Designing an antibody against the molybdopterin synthase sulfur carrier subunit

Target sequence: MHVVVKLFAQYREGRFKVEERNYAIGTTAQMVIDLLELESVSPLGVLMVNNKHVEPSYCLQEGDVIALFPKVGGG

Starting antibody Fv: VH: EVQLVQSGGGLVQPGRSLRLSCTASGFTSSNDAYSWVRQAPGKGLEWVGFIVSKTNGGTTEYAASVKGRFTISRDDSKSIAYLQMNSLKTEDTAVYYCTRDEKGLDYWGQGTLVTVSS VL: DVVMTQSPLSLPVTPGEPASISCRSSQSFVYSYGYSELDWYLQKPGQSPQLLIYLVSERVSGVPDRFSGSGSGTDFTLKISRVEAEDVGVYYCMQETLSSIITFGPGTKVDIK

In silico complex, binder last:
């Protein structure tokens, strides 16, 4: 299952700006957050898929674009 | 320390082509993105486009004003980013900056002047 | 496409006084928490631009704490609590969209009066 992952602000440090990733069918948005270890950097602020806010339990679909922002004022 | 050193500017006639170069040092090139930003004389900043590292898929995006005419590329073995500008117009006259594109545009080159005039 | 506006476009200041620059985006990323990817840049006379603030309010290392950013939705503000002579230049806000398009505001020229 192919997904485009977009990171913002300090989530990009040592990672990437935009990356195409291949995830197993059944992968949720929370699993992506965990795999990238984002919350060890800063608390999550915004989670969006295809320009719409979703819950962390959202199950990713083929061709989805997930965008992940750290919490404003976390620093 | 990240440094960006630019070259390749000059005077060209409309309809012609020019390639700008941006040499980076201090990047971990496999993970870093470059953006290009331009500034027409006496005007503000206008984003041109970006490229991500080849390891991350080599994805590019462009501003509408240049899409189809400009191409961003990179050679990660040399730590160089390129801006290929084709079908140049007088409104493309500007100082062109390359930048590191990460938590923002956090490192900027010195700028390269491109003048498109008959 | 996002359109960014700034107010004022020209800001004469007296050293030691506060200054405030507004930035407005035609498009918001606002959800329950009001987050946006918005940066502030300073271009001093004759220099390349430099990043001051990213993600609305995060100061880059080495930027003095007299600079602060705030805002949410479509409305953002850069404040300088006490302007110094070295703060002269043009200030740009910038927004990066979810489609990875970057748009700058028109700039605010800060000068000593």
């Amino acid at each position: 299952m192919h997904v485009v992952v977009k990171l913002f602000a300090q989530y990009r440090e040592g990672r990437f700006k935009v990356e195409e990733r291949n995830y197993a069918i059944g992968t949720t948005a929370q699993m992506v957050i965990d795999l990238l270890e984002l919350e060890s950097v800063s608390p999550l602020g915004v989670l969006m898929v295809n320009n719409k806010h979703v819950e962390p339990s959202y199950c990713l679909q083929e061709g989805d674009v997930i965008a992940l922002f750290p919490k404003v004022g976390g620093g | 320390e990240v440094q960006l050193v630019q070259s390749g500017g000059g005077l060209v006639q409309p309809g012609r082509s020019l390639r700008l170069s941006c040499t980076a040092s201090g990047f971990t090139s496999s993970n870093d993105a470059y953006s290009w930003v331009r500034q027409a004389p006496g005007k503000g900043l206008e984003w041109v486009g970006f490229i991500v590292s080849k390891t991350n898929g080599g994805t590019t995006e462009y501003a509408a004003s240049v899409k189809g005419r400009f191409t961003i590329s990179r050679d990660d073995s040399k730590s160089i980013a390129y801006l290929q500008m084709n079908s140049l117009k007088t409104e493309d006259t500007a100082v062109y900056y390359c930048t590191r594109d990460e938590k923002g545009l956090d490192y900027w080159g010195q700028g390269t002047l491109v003048t498109v005039s008959s | 496409d996002v359109v960014m506006t700034q107010s004022p476009l020209s800001l004469p200041v007296t050293p030691g006084e506060p200054a405030s620059i507004s930035c407005r985006s035609s498009q918001s990323f606002v959800y329950s928490y009001g987050y946006s990817e918005l940066d502030w840049y300073l271009q001093k006379p004759g220099q390349s631009p430099q990043l001051l603030i990213y993600l609305v309010s995060e100061r880059v290392s080495g930027v003095p704490d007299r600079f602060s950013g705030s805002g949410s939705g479509t409305d953002f503000t850069l404040k300088i609590s006490r302007v110094e002579a070295e703060d002269v230049g043009v200030y740009y806000c910038m927004q990066e969209t979810l489609s990875s398009i970057i748009t700058f505001g028109p700039g605010t020229k800060v000068d000593i009066k």

The target site combines charged residues (Lys6, Arg12, Glu13, Lys17, Glu19) with nonpolar ones (Phe8, Ala9, Val18, Val46, Phe69, Val72). Antibody residues are marked HC (heavy chain) or LC (light chain) and numbered sequentially along each chain; unmarked residues belong to the target. All structures and binding outcomes here are computed, not measured. Each candidate is compared with the baseline, the best design so far.

LC Glu96, in CDR-L3, rests on Phe8 and forms salt bridges with Arg12 and Lys17. Does LC Glu96Asp improve or spoil predicted binding? It spoils it badly, leaving no reliable pose. Aspartate keeps the charge but is probably too short to reach both partners.

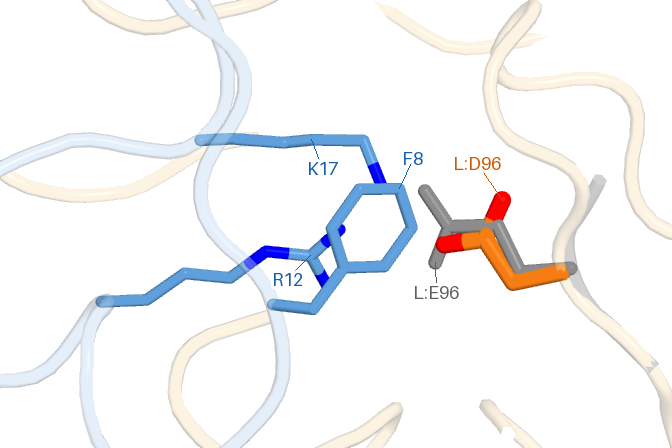
LC Glu96Asp overlaid on the baseline pose near Phe8, Arg12 and Lys17, with the old side chain gray, the new one orange and target residues blue. These views use one predicted model apiece and draw its polar contacts as dashes; the text counts only contacts that most of the models share.

HC Ala33 lies against Lys17, while LC Ser57 grazes Val72 and Gly73. Would the antibody bind better or worse after HC Ala33Asp + LC Ser57Ile? Much worse, the prediction says. No dependable pose emerges. Aspartate may crowd Lys17 despite its complementary charge, but either mutation could be responsible.

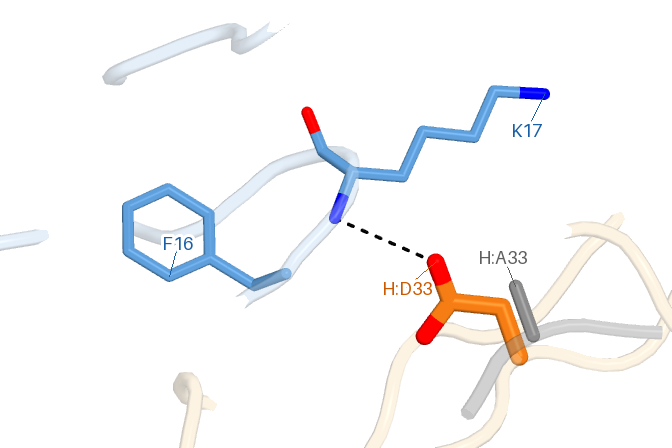
HC Ala33Asp beside Phe16 and Lys17.

LC Ser100, in CDR-L3, hydrogen-bonds to Lys6. Is LC Ser100Leu a stronger or weaker binder than the baseline? It is predicted to be far stronger, and becomes the baseline. Leucine nestles against Lys6, Phe8, Lys17 and Val18, while HC Asn56 gains a hydrogen bond to Glu19 and HC Thr59 meets Val18. Burying this nonpolar surface, including the lysines' carbon stems, seems to outweigh the lost hydrogen bond.

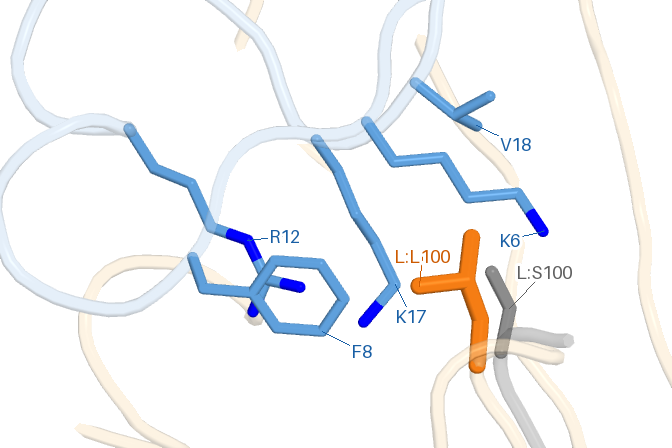
LC Ser100Leu among Lys6, Phe8, Arg12, Lys17 and Val18.

In CDR-H3, HC Glu102 hydrogen-bonds to Arg12 through the backbone and sits near the like-charged Glu13; HC Lys103 touches Ala9 and pairs with Glu13. Would you expect HC Glu102Asp + HC Lys103Tyr to loosen the hold? Yes, the modelled hold loosens sharply, with no trustworthy pose. Tyrosine may be too bulky and cannot offset the neighboring negative charges, though its effect is not isolated.

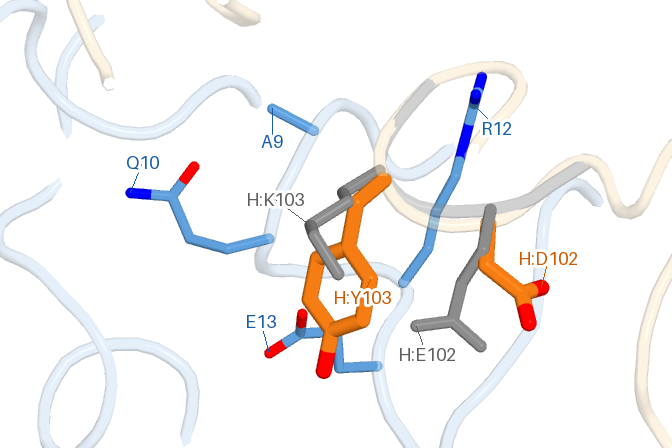
HC Glu102Asp + HC Lys103Tyr overlaid on the baseline pose near Ala9, Gln10, Arg12 and Glu13.

LC Leu98 makes a backbone hydrogen bond to Lys6 and contacts Phe8, Asn51 and Phe69. With HC Lys103 still paired to Glu13, does HC Lys103Arg + LC Leu98Val help or harm predicted binding? It seems to do neither. Arginine keeps Ala9 but loses the salt bridge; valine keeps only the backbone bond and Phe69. The lost contacts appear dispensable.

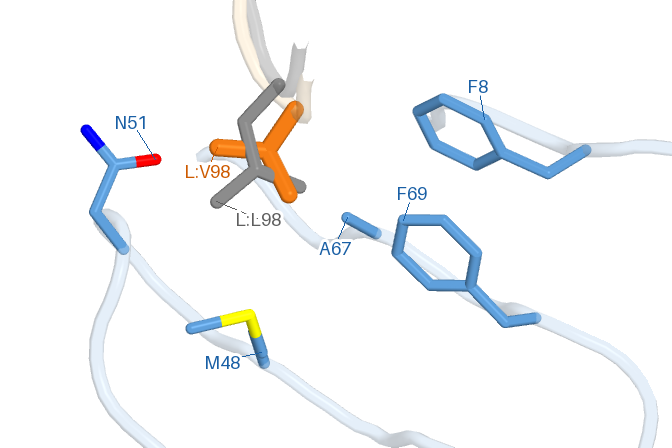
LC Leu98Val near Phe8, Met48, Asn51, Ala67 and Phe69.

HC Thr55 brushes Glu19, and LC Ser32 brushes His53. Would binding be better or worse after HC Thr55Ser + LC Ser32Gly? Neither; it is predicted to be similar. The new serine still skims Glu19 and glycine makes no lasting contact, suggesting that both positions are peripheral.

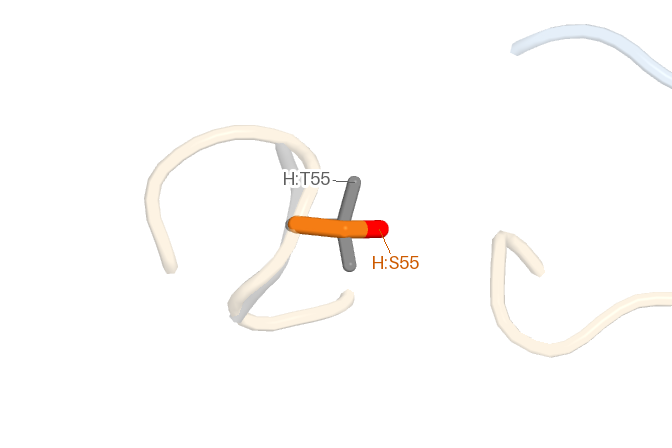
HC Thr55Ser, with no target residue near enough to draw.

LC Tyr54, in the framework, touches Gln10; LC Leu55, in CDR-L2, covers Ala9, Pro70 and Val72. Which describes LC Tyr54Trp + LC Leu55Gln, stronger or weaker? Far weaker, as modelled. Tryptophan adds Ala9, but glutamine loses Pro70 and Val72, and both CDR-H3 bonds to Arg12 disappear. A polar amide probably suits this greasy patch poorly, although the larger ring may also displace the target.

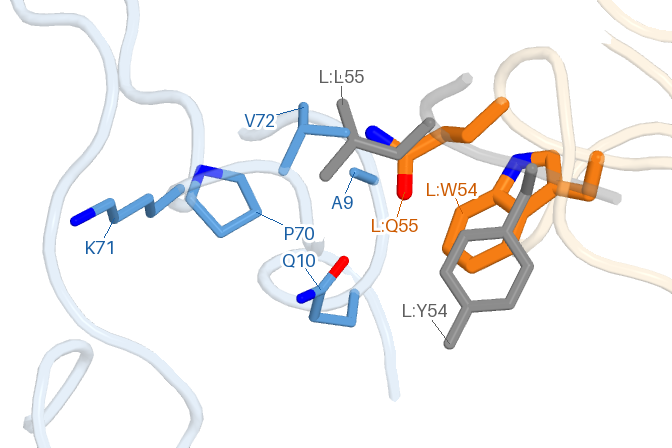
LC Tyr54Trp + LC Leu55Gln near Ala9, Gln10, Pro70, Lys71 and Val72.

HC Phe50 lies against Lys17 and Val18, and LC Tyr35 against Gly45, Val46, Lys71 and Val72. Should HC Phe50Leu + LC Tyr35Phe loosen the hold? Yes, greatly, by prediction. Leucine hardly reaches Lys17, and the HC Asn56 bond to Glu19 goes. Phenylalanine sits on Val46, Phe69 and Val72. Losing the HC ring may leave a gap, but the missing LC hydroxyl could matter too.

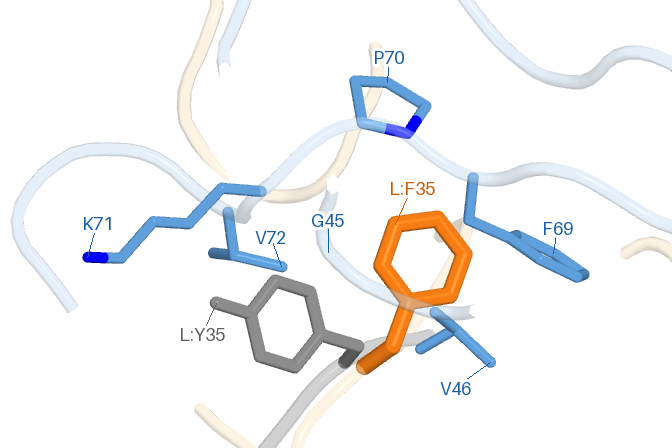
LC Tyr35Phe near Gly45, Val46, Phe69, Pro70, Lys71 and Val72.

HC Asn31, in CDR-H1, only grazes Arg15. Does HC Asn31Ser improve or spoil predicted binding? Apparently neither. Serine's contact is equally faint, so little seems to depend on it.

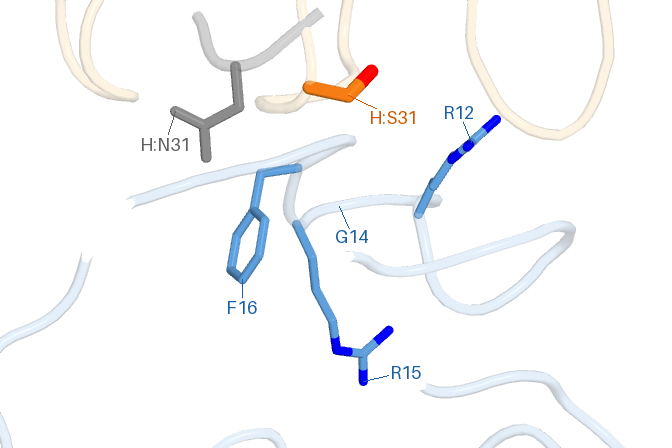
HC Asn31Ser near Arg12, Gly14, Arg15 and Phe16.

HC Asp101, in CDR-H3, forms salt bridges with Arg12 and Lys17. Is binding better or worse after HC Asp101Glu? Far worse, computationally. Glutamate bridges only to Lys17, which loses contact with HC Ala33 and HC Val52, and the hydrogen bond to Glu19 breaks. The extra carbon probably disturbs the close fit around Lys17.

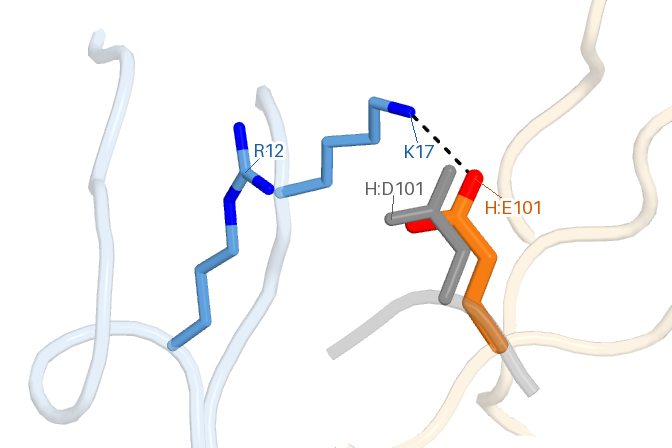
HC Asp101Glu beside Arg12 and Lys17.

HC Val52, in CDR-H2, flanks the same Lys17 that HC Asp101 holds. Is HC Val52Trp + HC Asp101Glu stronger or weaker than the baseline? It is predicted to be much weaker, without a credible pose. The glutamate was already damaging alone, and tryptophan may add crowding.

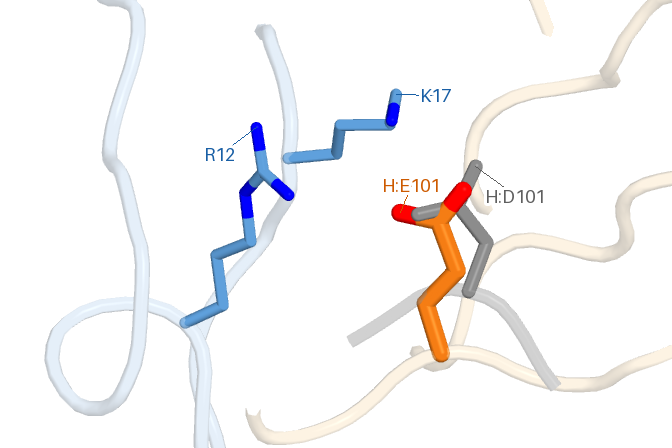
HC Asp101Glu overlaid on the baseline pose near Arg12 and Lys17.

HC Glu102 lies against Arg12 and Glu13, while LC Glu37, in CDR-L1, scarcely reaches Phe8, Ala9 and Phe69. Would HC Glu102Asp + LC Glu37Thr loosen the hold? No, the predicted hold tightens, and this becomes the baseline. Aspartate keeps the backbone bond to Arg12 and stays near Glu13, while threonine settles on Phe8 and Phe69. LC Tyr31 meets Met48, though HC Asp101 loses its bridge to Arg12. Removing a charge beside aromatic rings plausibly helps, but neither mutation is tested alone. Aspartate's tolerance here points to HC Lys103Tyr as the earlier problem.

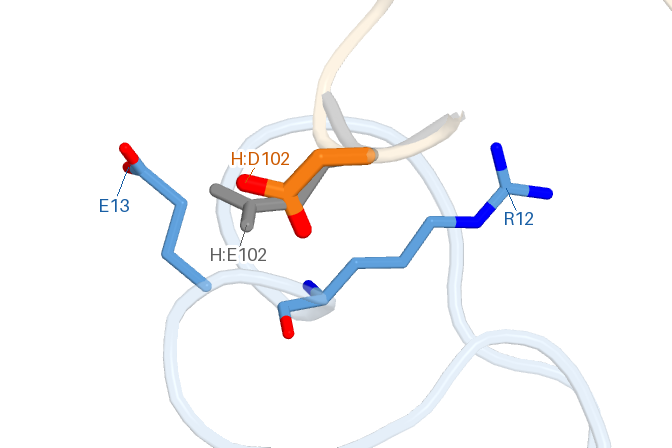
HC Glu102Asp beside Arg12 and Glu13.

HC Val52 touches Lys17, and LC Tyr35 now rests on Val46 and Val72. Does HC Val52Asp + LC Tyr35Phe improve or spoil predicted binding? It spoils it. Aspartate touches Phe16 and hydrogen-bonds to the backbone of Lys17 and Val18, and phenylalanine adds Lys71, but LC Leu100 leaves Lys17. Burying a charge may cost more than those bonds repay; alternatively, the tyrosine hydroxyl may be missed.

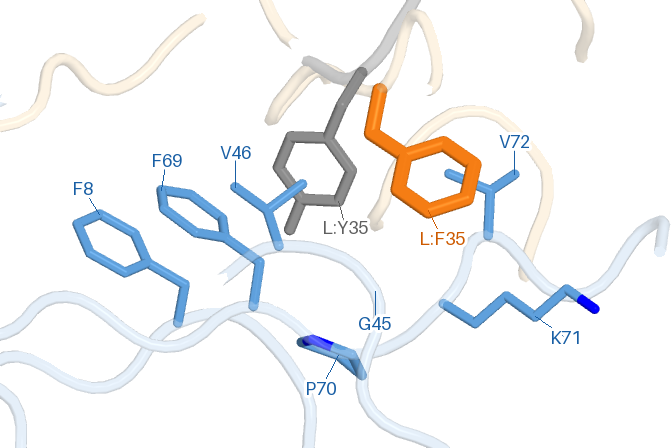
LC Tyr35Phe near Phe8, Val46, Phe69, Lys71 and Val72.

HC Lys54 has no stable target contact, while LC Leu98 bonds to Lys6 and touches Phe8, Met48, Asn51 and Phe69. Is binding better or worse after HC Lys54Glu + LC Leu98Val? Better, by prediction, and both mutations enter the baseline. Glutamate also makes no lasting contact, valine keeps the backbone bond and Phe69, and HC Asp101 regains Arg12. The contacts do not clearly explain the gain. Valine earlier appeared in a neutral pair, so longer-range attraction between glutamate and the site's basic residues is one possibility.

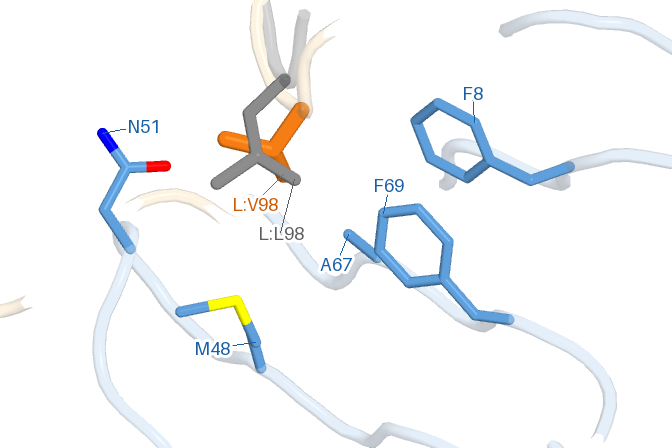
LC Leu98Val near Phe8, Met48, Asn51, Ala67 and Phe69.

LC Tyr35 now contacts Val46 and Phe69, and LC Val98 engages Lys6 and Phe69. Is LC Tyr35Leu + LC Val98Pro a stronger or weaker binder? Weaker, as computed. Proline preserves valine's contacts, but leucine loses touch with the target. The missing ring is the likelier cause, though proline could strain the loop.

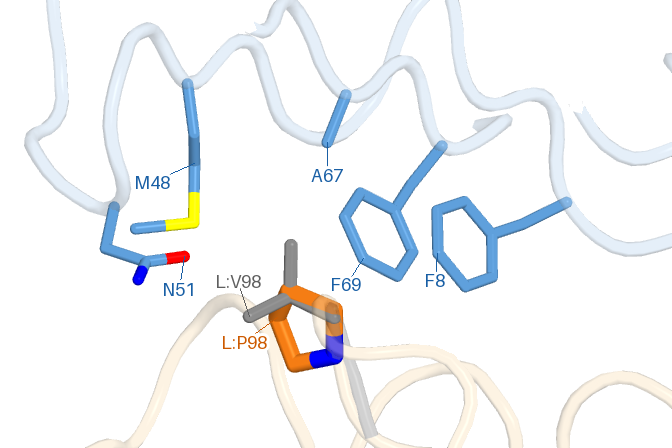
LC Val98Pro near Phe8, Met48, Asn51, Ala67 and Phe69.

The best design carries HC Lys54Glu + HC Glu102Asp + LC Glu37Thr + LC Leu98Val + LC Ser100Leu and is predicted to bind far better than the starting antibody.

Final sequence: VH: EVQLVQSGGGLVQPGRSLRLSCTASGFTSSNDAYSWVRQAPGKGLEWVGFIVSETNGGTTEYAASVKGRFTISRDDSKSIAYLQMNSLKTEDTAVYYCTRDDKGLDYWGQGTLVTVSS VL: DVVMTQSPLSLPVTPGEPASISCRSSQSFVYSYGYSTLDWYLQKPGQSPQLLIYLVSERVSGVPDRFSGSGSGTDFTLKISRVEAEDVGVYYCMQETVSLIITFGPGTKVDIK

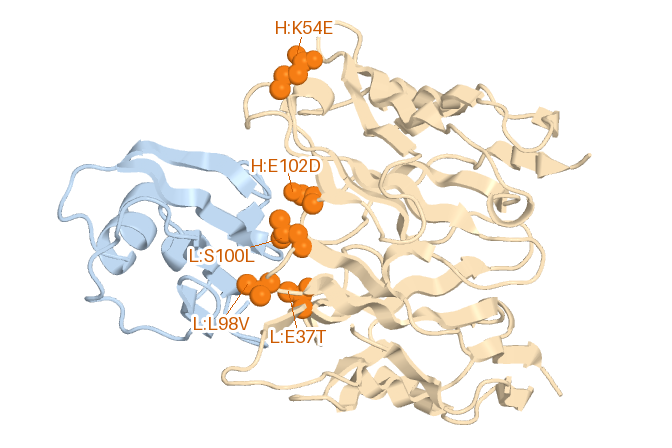
The final complex, with the target pale blue, the antibody pale orange and the mutated side chains as orange spheres.

The predictions favor acids of the right length facing Arg12 and Lys17: glutamate at LC 96 and aspartate at HC 101. They also favor nonpolar cover, most clearly LC Leu100 over Phe8 and Val18. Evidence from paired mutations supports HC Ala33, HC Phe50 and HC Val52 around Lys17, LC Leu55 on Pro70 and Val72, LC Tyr35 on Val46, LC Thr37 by Phe8 and Phe69, and a positive residue at HC 103 near Glu13. LC 98 keeps its backbone bond to Lys6 with a compact valine. The models disfavor resizing the two key acids and, less certainly, crowding Lys17, putting polar groups in nonpolar contacts, or removing the aromatic rings.